Substitutions in a nanobody against Hanseniaspora acyl carrier protein

The target, acyl carrier protein from Hanseniaspora: MFRQIARLSTQQFRQPLTRLAYTPARFYATKQELVSDKLNDIVKTFVEEKGIKLPTALNDNMKLNEDLKLDSLDKVELIVAIEEEFELEINDEASDSFENLSQIKTFLNEKS

The starting nanobody (both chains are numbered sequentially): EVQLVESGGGLVQAGGSLRLSCVASGIDIKYSLLAWYRQPPGNERDWVATILFKMKKYADSVKGRFTVSRDNAKNTLYLQMNSLEPEDTATYYCWDADNDIWGQGTLVTVSS

A model of the two together, with the target as the first chain:
């Protein structure tokens, strides 16, 4: 984990220490990465507790019903878990619109 | 318009504790990606800790000794520093990643 973060920060952008304008903020995980990681953890824990086995790691295109096998009650419970972890309210219009993980991630990033 | 003001720095003996505060105005810190950085004398700013919602991350050098937190009602970010070492001597800054705004810094000096 530490090697991957350090490698992404320094190797991908080629020696940030050689740029005087480079800001220290670029050495930590982005907000989008933190939101995505947290949502994935919530969803992974949720499906495991339901006994659902996923064929691959989670990805943004997975649909809540077809890919994650969540029924209407499961979706409500998942939304409640997300609200608790992100300390926010998700109104019925927004929660009804979520079909895949990408839409949830977009909502969470826009909310903050 | 966004302002961050750090306080709580000072002189402390090794093994001691301090709590730093960062009062924010012009933003609602509940939804903000916030961080603490420190700049040791003669060195570059180093990342210390990050908080987003309930998610907290720490630099290896401070894990187990420092705790980041926030009080949403006071719009204030905190850094609790325990078991301080002379190597923790630095100017500590809070940073709002969303707006790329830094506070003025508060000096912490740890004597042996």
């Amino acid at each position: 984990m530490f090697r991957q973060i350090a490698r992404l920060s320094t190797q991908q952008f080629r020696q940030p220490l050689t740029r005087l304008a480079y800001t220290p903020a670029r050495f930590y995980a982005t907000k989008q990465e933190l939101v995505s990681d947290k949502l994935n953890d919530i969803v992974k824990t949720f499906v495991e507790e339901k006994g659902i086995k996923l064929p691959t790691a989670l990805n943004d295109n997975m649909k809540l019903n077809e890919d994650l096998k969540l029924d209407s009650l499961d979706k409500v419970e998942l939304i409640v878990a997300i609200e608790e972890e992100f300390e926010l309210e998700i109104n019925d219009e927004a929660s009804d619109s979520f079909e895949n993980l990408s839409q949830i991630k977009t909502f969470l990033n826009e909310k903050s | 318009e966004v302002q961050l003001v750090e306080s709580g720095g000072g002189l402390v003996q090794a093994g001691g504790s301090l709590r730093l505060s960062c009062v924010a105005s012009g933003i609602d810190i509940k939804y903000s990606l916030l961080a603490w950085y420190r700049q040791p004398p003669g060195n570059e700013r180093d990342w210390v800790a990050t908080i987003l919602f309930k998610m907290k991350k720490y630099a290896d050098s401070v894990k187990g000794r420092f705790t980041v937190s926030r009080d949403n009602a006071k719009n204030t970010l905190y850094l609790q520093m325990n078991s301080l070492e002379p190597e923790d001597t630095a100017t500590y800054y809070c940073w709002d990643a969303d707006n790329d705004i830094w506070g003025q810094g508060t000096l912490v000096t740890v004597s042996s």

All structures and changes in binding described here come from computation, and none has been measured.

1. The first mutant, M55I with A97D, is predicted to be helpful. In CDR2, Ile55 rests against the target's helical Leu34 and Lys38, as methionine did. In CDR3, Asp97 forms a salt bridge with target Arg26 where alanine had no lasting contact. The nanobody shifts: its Phe53 reaches target Ser112, while its Tyr31 leaves that residue and its Trp95 leaves target Tyr28. The new charge pair could explain the gain, though neither substitution is tested alone. This mutant becomes the parent.

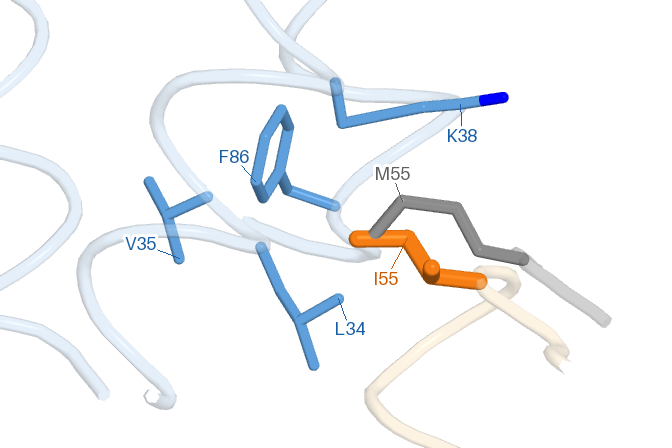
M55I beside target Leu34, Val35, Lys38 and Phe86, with the old side chain gray, the new one orange and the target's residues blue. Only one of the repeated predictions is pictured each time, with dashes for its possible hydrogen bonds; a bond that most other predictions lack is treated as absent in the text.

2. F53Y with K54A, both in CDR2, is also predicted to help. Tyr53 stays on target Phe86, trades Ser112 for Leu88, and hydrogen-bonds to the backbone of Leu108. Lys54 lay along target Glu85 and Glu87 and bonded to the Glu84 backbone; Ala54 touches Phe86 and Glu87 and makes a main-chain hydrogen bond with Phe86, suggesting that a small residue lets the loop settle closer. Binder Arg70 loses its salt bridge to Glu87, while binder Tyr31 gains target Lys111 and Ser112. Both substitutions are carried forward.

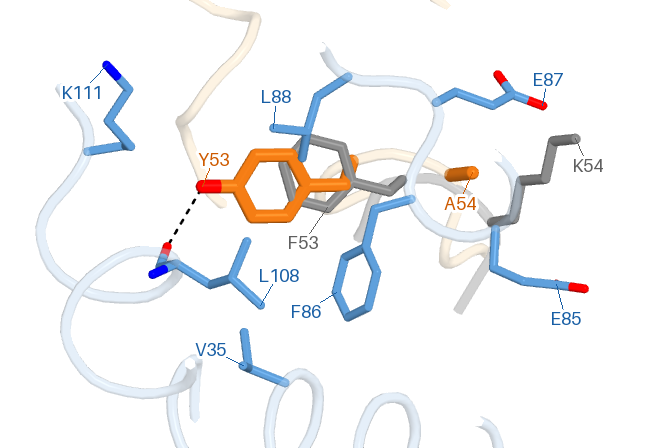
F53Y and K54A with target Glu85, Phe86, Glu87, Leu88 and Leu108.

3. L52M with K57R is predicted to be very harmful. In the parent, these CDR2 residues both lie on target Leu34, and Leu52 also touches target Lys31. The mutant has no reliable docked arrangement, so its contacts cannot be read. Both new side chains are longer and may fit poorly against the helix, but their effects cannot be separated.

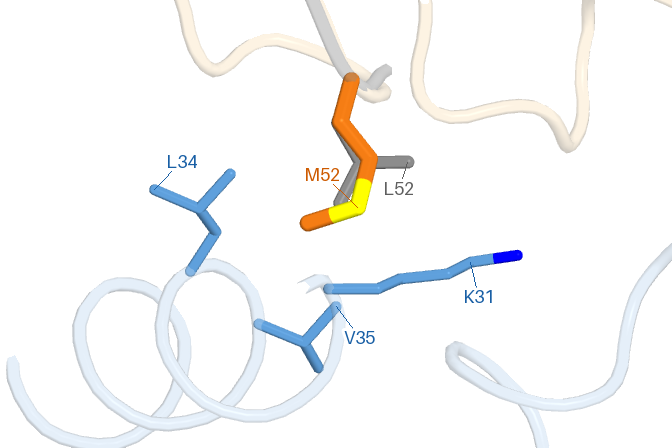
L52M laid onto the parent's pose, near target Lys31, Leu34 and Val35.

4. On its own, K57Q is predicted to be harmful. Glutamine still touches target Leu34, although the binder moves, so the contacts do not explain the loss. Lysine's positive charge or longer hydrocarbon stem may matter here.

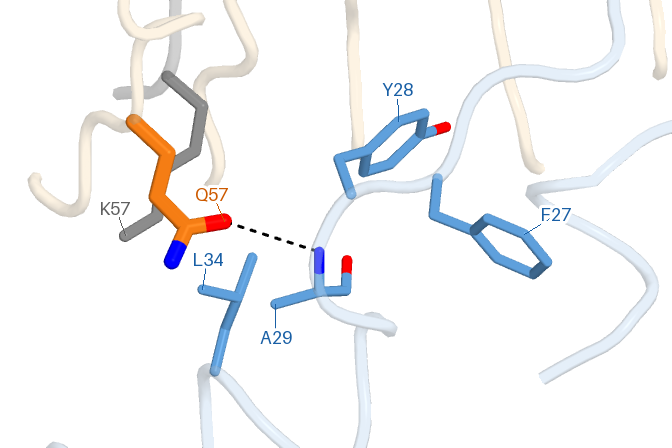
K57Q with target Phe27, Tyr28, Ala29 and Leu34.

5. The prediction for T50F in CDR2 is that it harms binding. Thr50 sits against Phe27 in a target loop, whereas the phenylalanine lies on target Leu34, and binder Lys57 loses its own contact there. The ring seems to displace a neighbour instead of filling empty space.

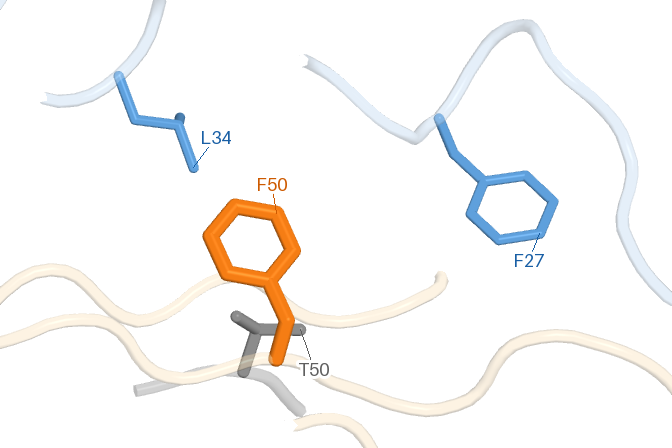
T50F with target Phe27 and Leu34.

6. Y53P with A54L is predicted to do great harm. No dependable model of the complex emerges. Proline removes the ring that covered target Phe86 and Leu88 and the hydroxyl that reached Leu108, and it constrains the CDR2 backbone. Leucine adds bulk where Ala54 lay close to Phe86. Either could be responsible.

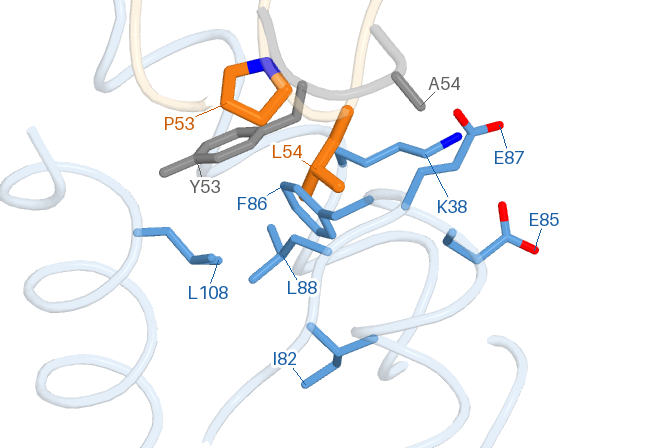
Y53P and A54L laid onto the parent's pose, near target Glu85, Phe86, Glu87, Leu88 and Leu108.

7. At the same positions, Y53L with A54Y is predicted to be severely harmful, again with no trustworthy placement on the target. Leucine is hydrophobic but cannot make the side-chain hydrogen bond of Tyr53, and a tyrosine at 54 may be too large for the parent's close approach to target Phe86. Moving the aromatic ring one position along does not appear to replace it.

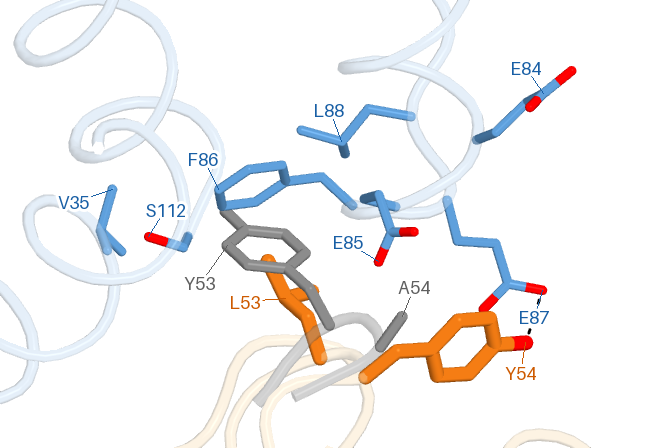
Y53L and A54Y with target Glu85, Phe86, Glu87 and Leu88.

8. L52Y with A54L is predicted to be highly harmful. Tyr52 keeps leucine's contacts with target Lys31 and Leu34, adds Val35, and hydrogen-bonds to Ser112. In the shifted complex, binder Tyr53 bonds to the target's Lys111 backbone and binder Arg70 regains Glu87. However, Leu54 lies on target Glu85 and Glu87 without the main-chain bond to Phe86, and binder Tyr31 loses its hold on target Lys31, Lys111 and Ser112. The added bulk apparently buys new contacts at the expense of better ones.

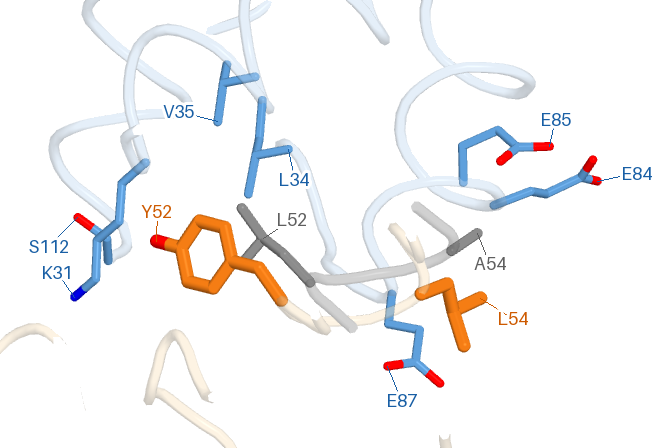
L52Y and A54L with target Lys31, Leu34, Val35, Glu85, Glu87 and Ser112.

9. Pairing L33Q in CDR1 with Y53F is predicted to be very harmful. Leu33 made nonpolar contact with target Lys31 and Leu34; glutamine offers only a hydrogen bond to the Lys31 backbone. Phe53 keeps target Phe86 and Leu88 but cannot bond to Leu108. The backbone hydrogen bonds from binder Tyr31 to target Lys31 and from binder Ala54 to target Phe86 also disappear, so both loops probably loosen.

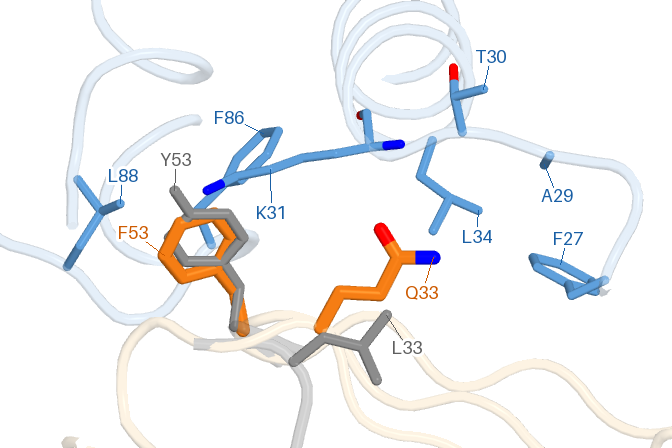
L33Q and Y53F with target Lys31, Leu34, Phe86 and Leu88.

10. Y53F alone is predicted to be harmful, though less so than the preceding pair. The ring remains on target Phe86 and Leu88, but the bond to Leu108 goes, the binder moves, and its Ala54 loses the bond to Phe86. This isolates the hydroxyl, which seems to hold CDR2 in register, and implies that L33Q added damage of its own.

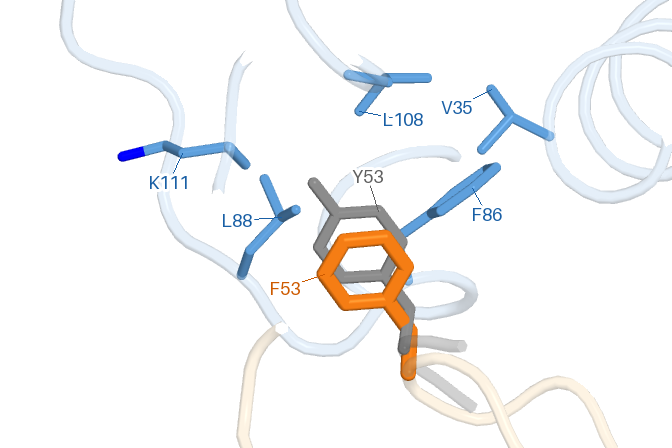
Y53F with target Val35, Phe86, Leu88, Leu108 and Lys111.

11. K30E in CDR1 is predicted to be helpful. Lysine only grazes target Leu88, and glutamate only brushes Glu87 and Leu88. These contacts do not account for the gain, nor does an extra negative charge beside an acidic loop offer an obvious reason. The mutant becomes the new parent.

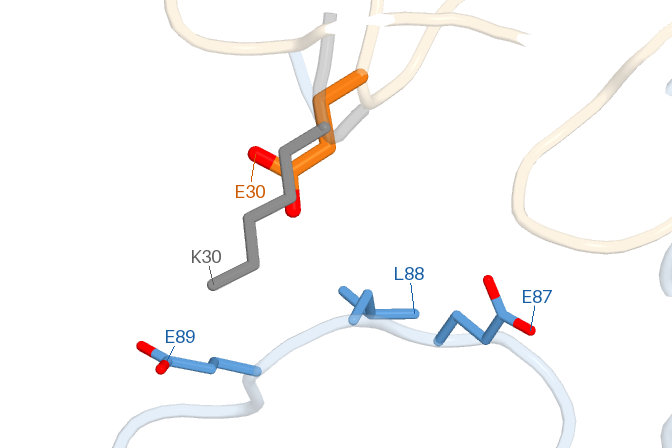
K30E with target Glu87, Leu88 and Glu89.

12. Great harm is predicted for L33Y with Y53M. Tyr33 keeps target Lys31 and Leu34, adds Thr30, and bonds to the Ala29 backbone. Met53 retains only target Phe86, giving up Leu88 and Leu108. The binder shifts, bringing its Ile55 onto Phe86 but breaking the backbone bonds made by its Tyr31 and Ala54. Losing Tyr53 probably accounts for some of this, and the ring at 33 does not make up for it.

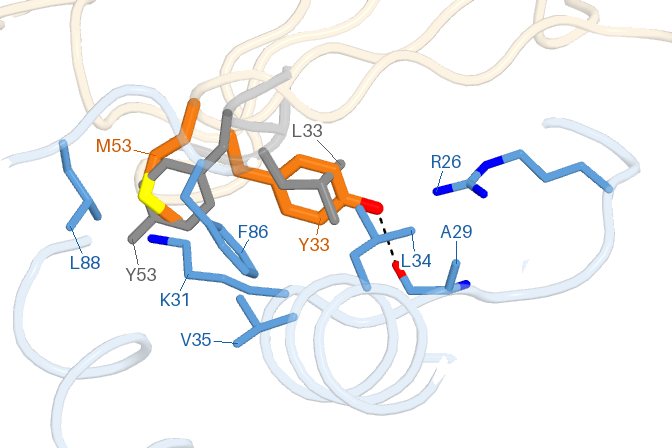
L33Y and Y53M with target Ala29, Lys31, Leu34, Phe86 and Leu88.

13. Y31F in CDR1 is predicted to be harmless, leaving binding about the same. Despite a shift in pose, phenylalanine keeps the backbone hydrogen bond to target Lys31 and still lies against Lys111 and Ser112 at the target's C-terminus. This hydroxyl, unlike that of binder Tyr53, appears dispensable. The parent is retained.

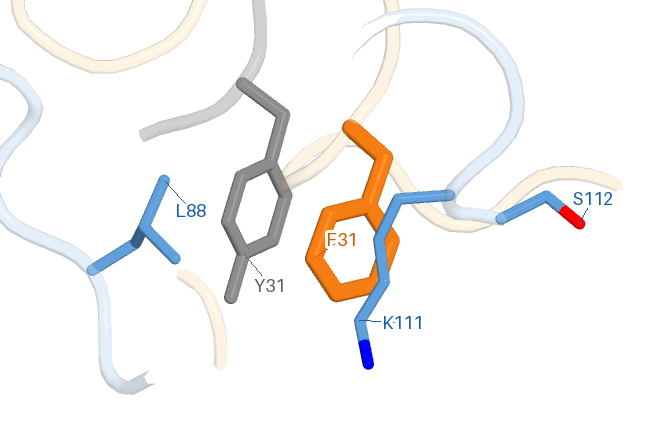
Y31F with target Leu88, Lys111 and Ser112.

14. I55M with Y58E, both in CDR2, is predicted to be harmful. Met55 keeps target Leu34 and Lys38 and adds Phe86, and binder Tyr31 picks up target Leu88 as the pose changes. Position 58 has no persistent contact either way. The contacts leave the loss unexplained; methionine's flexibility or an effect of Glu58 on the nanobody itself could contribute.

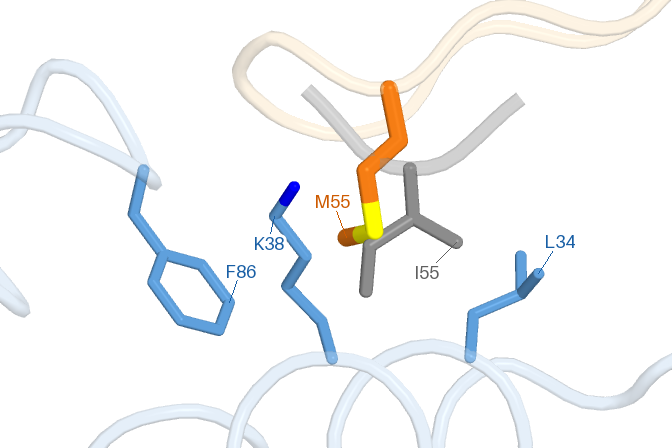
I55M with target Leu34, Lys38 and Phe86.

15. By itself, L52K is predicted to be severely harmful. The complex no longer has a convincing pose. Leu52 lay on target Leu34 and Lys31, so lysine would put a positive charge against a hydrophobic residue and beside another lysine. Together with the methionine and tyrosine mutants, this suggests that position 52 prefers a compact, nonpolar side chain.

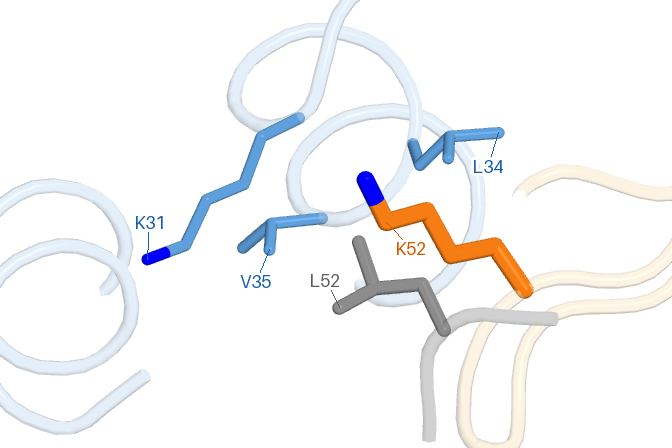
L52K with target Lys31, Leu34 and Val35.

16. N99H in CDR3 is predicted to be harmless, with no clear gain. Neither asparagine nor histidine holds a contact with the target, which probably explains the tolerance. Neighbouring Asp98 gains some packing against target Lys31 as the binder moves, but the parent stays unchanged.

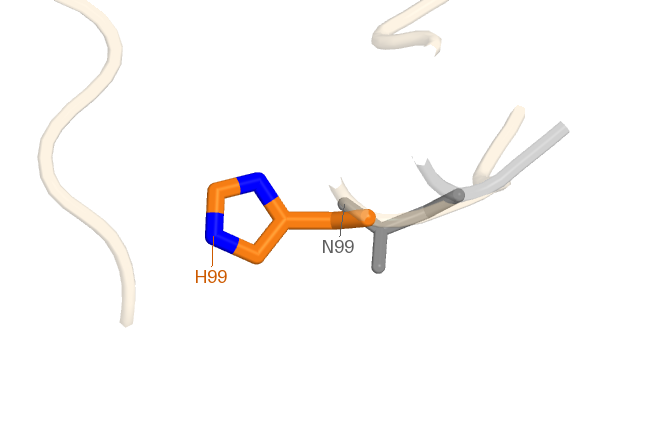
N99H, with no target residue near enough to be drawn.

17. Combining Y31F, L52V and D100K is predicted to be helpful. Phe31 keeps tyrosine's contacts, and the smaller Val52 still touches target Lys31 and Leu34. In CDR3, Lys100 just brushes target Gln15, where aspartate had no stable contact. The binder resettles, with its Tyr53 reaching target Val35 and its framework Trp47 reaching Tyr28, while its Leu33 leaves Leu34 and its Ala54 loses the bond to Phe86. Since Y31F alone made little difference, the gain probably involves valine's compactness, the charge reversal at 100, or the combination. All three are kept.

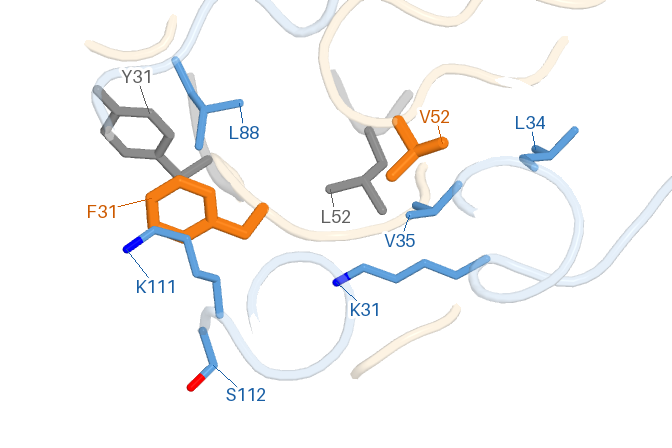
Y31F and L52V with target Lys31, Leu34, Val35, Leu88, Lys111 and Ser112.

This last mutant is the best design overall, predicted to bind far better than the start and modelled with a confident interface. It carries K30E, Y31F, L52V, F53Y, K54A, M55I, A97D and D100K.

Its sequence: EVQLVESGGGLVQAGGSLRLSCVASGIDIEFSLLAWYRQPPGNERDWVATIVYAIKKYADSVKGRFTVSRDNAKNTLYLQMNSLEPEDTATYYCWDDDNKIWGQGTLVTVSS

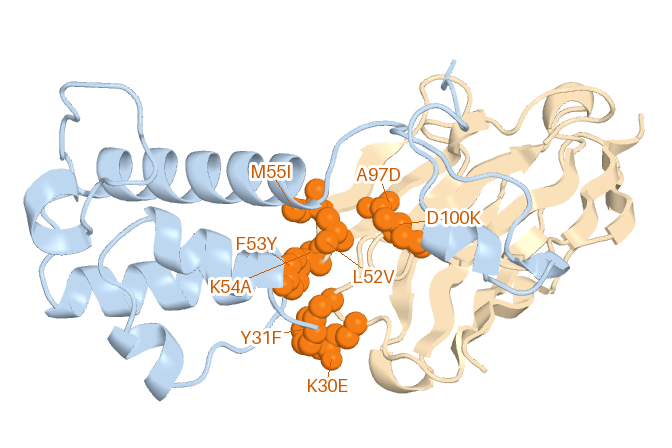
The whole final complex, with the target pale blue, the binder pale orange and the side chains that differ from the start as orange spheres.

For this target, the predictions favor an interface centred on CDR2. Binder position 53 wants tyrosine, with its ring among target Val35, Phe86 and Leu88 and its hydroxyl on the Leu108 backbone. Position 54 does best with alanine, close against target Phe86 and Glu87, although its main-chain hydrogen bond is not essential. Along the target helix bearing Lys31, Leu34 and Lys38, the favored binder residues are valine or leucine at 52, isoleucine at 55, leucine at 33 and lysine at 57. Position 31 takes either phenylalanine or tyrosine against the target's C-terminus. Binder Asp98 pairs with target Lys31, and binder Tyr37, Trp47 and Trp95 cover the target loop from Pro24 to Tyr28, though none of these four was varied. Glutamate is favored over lysine at binder position 30, for no evident structural reason.

The predictions argue against removing the hydroxyl at 53, placing a positive charge at 52, putting a phenyl ring at 50 or using glutamine at 57. Larger residues at 52 and 54, and replacements for Leu33, also look risky, although that evidence comes mostly from paired substitutions. Extra contacts count for little when they disturb the existing fit of CDR1 and CDR2.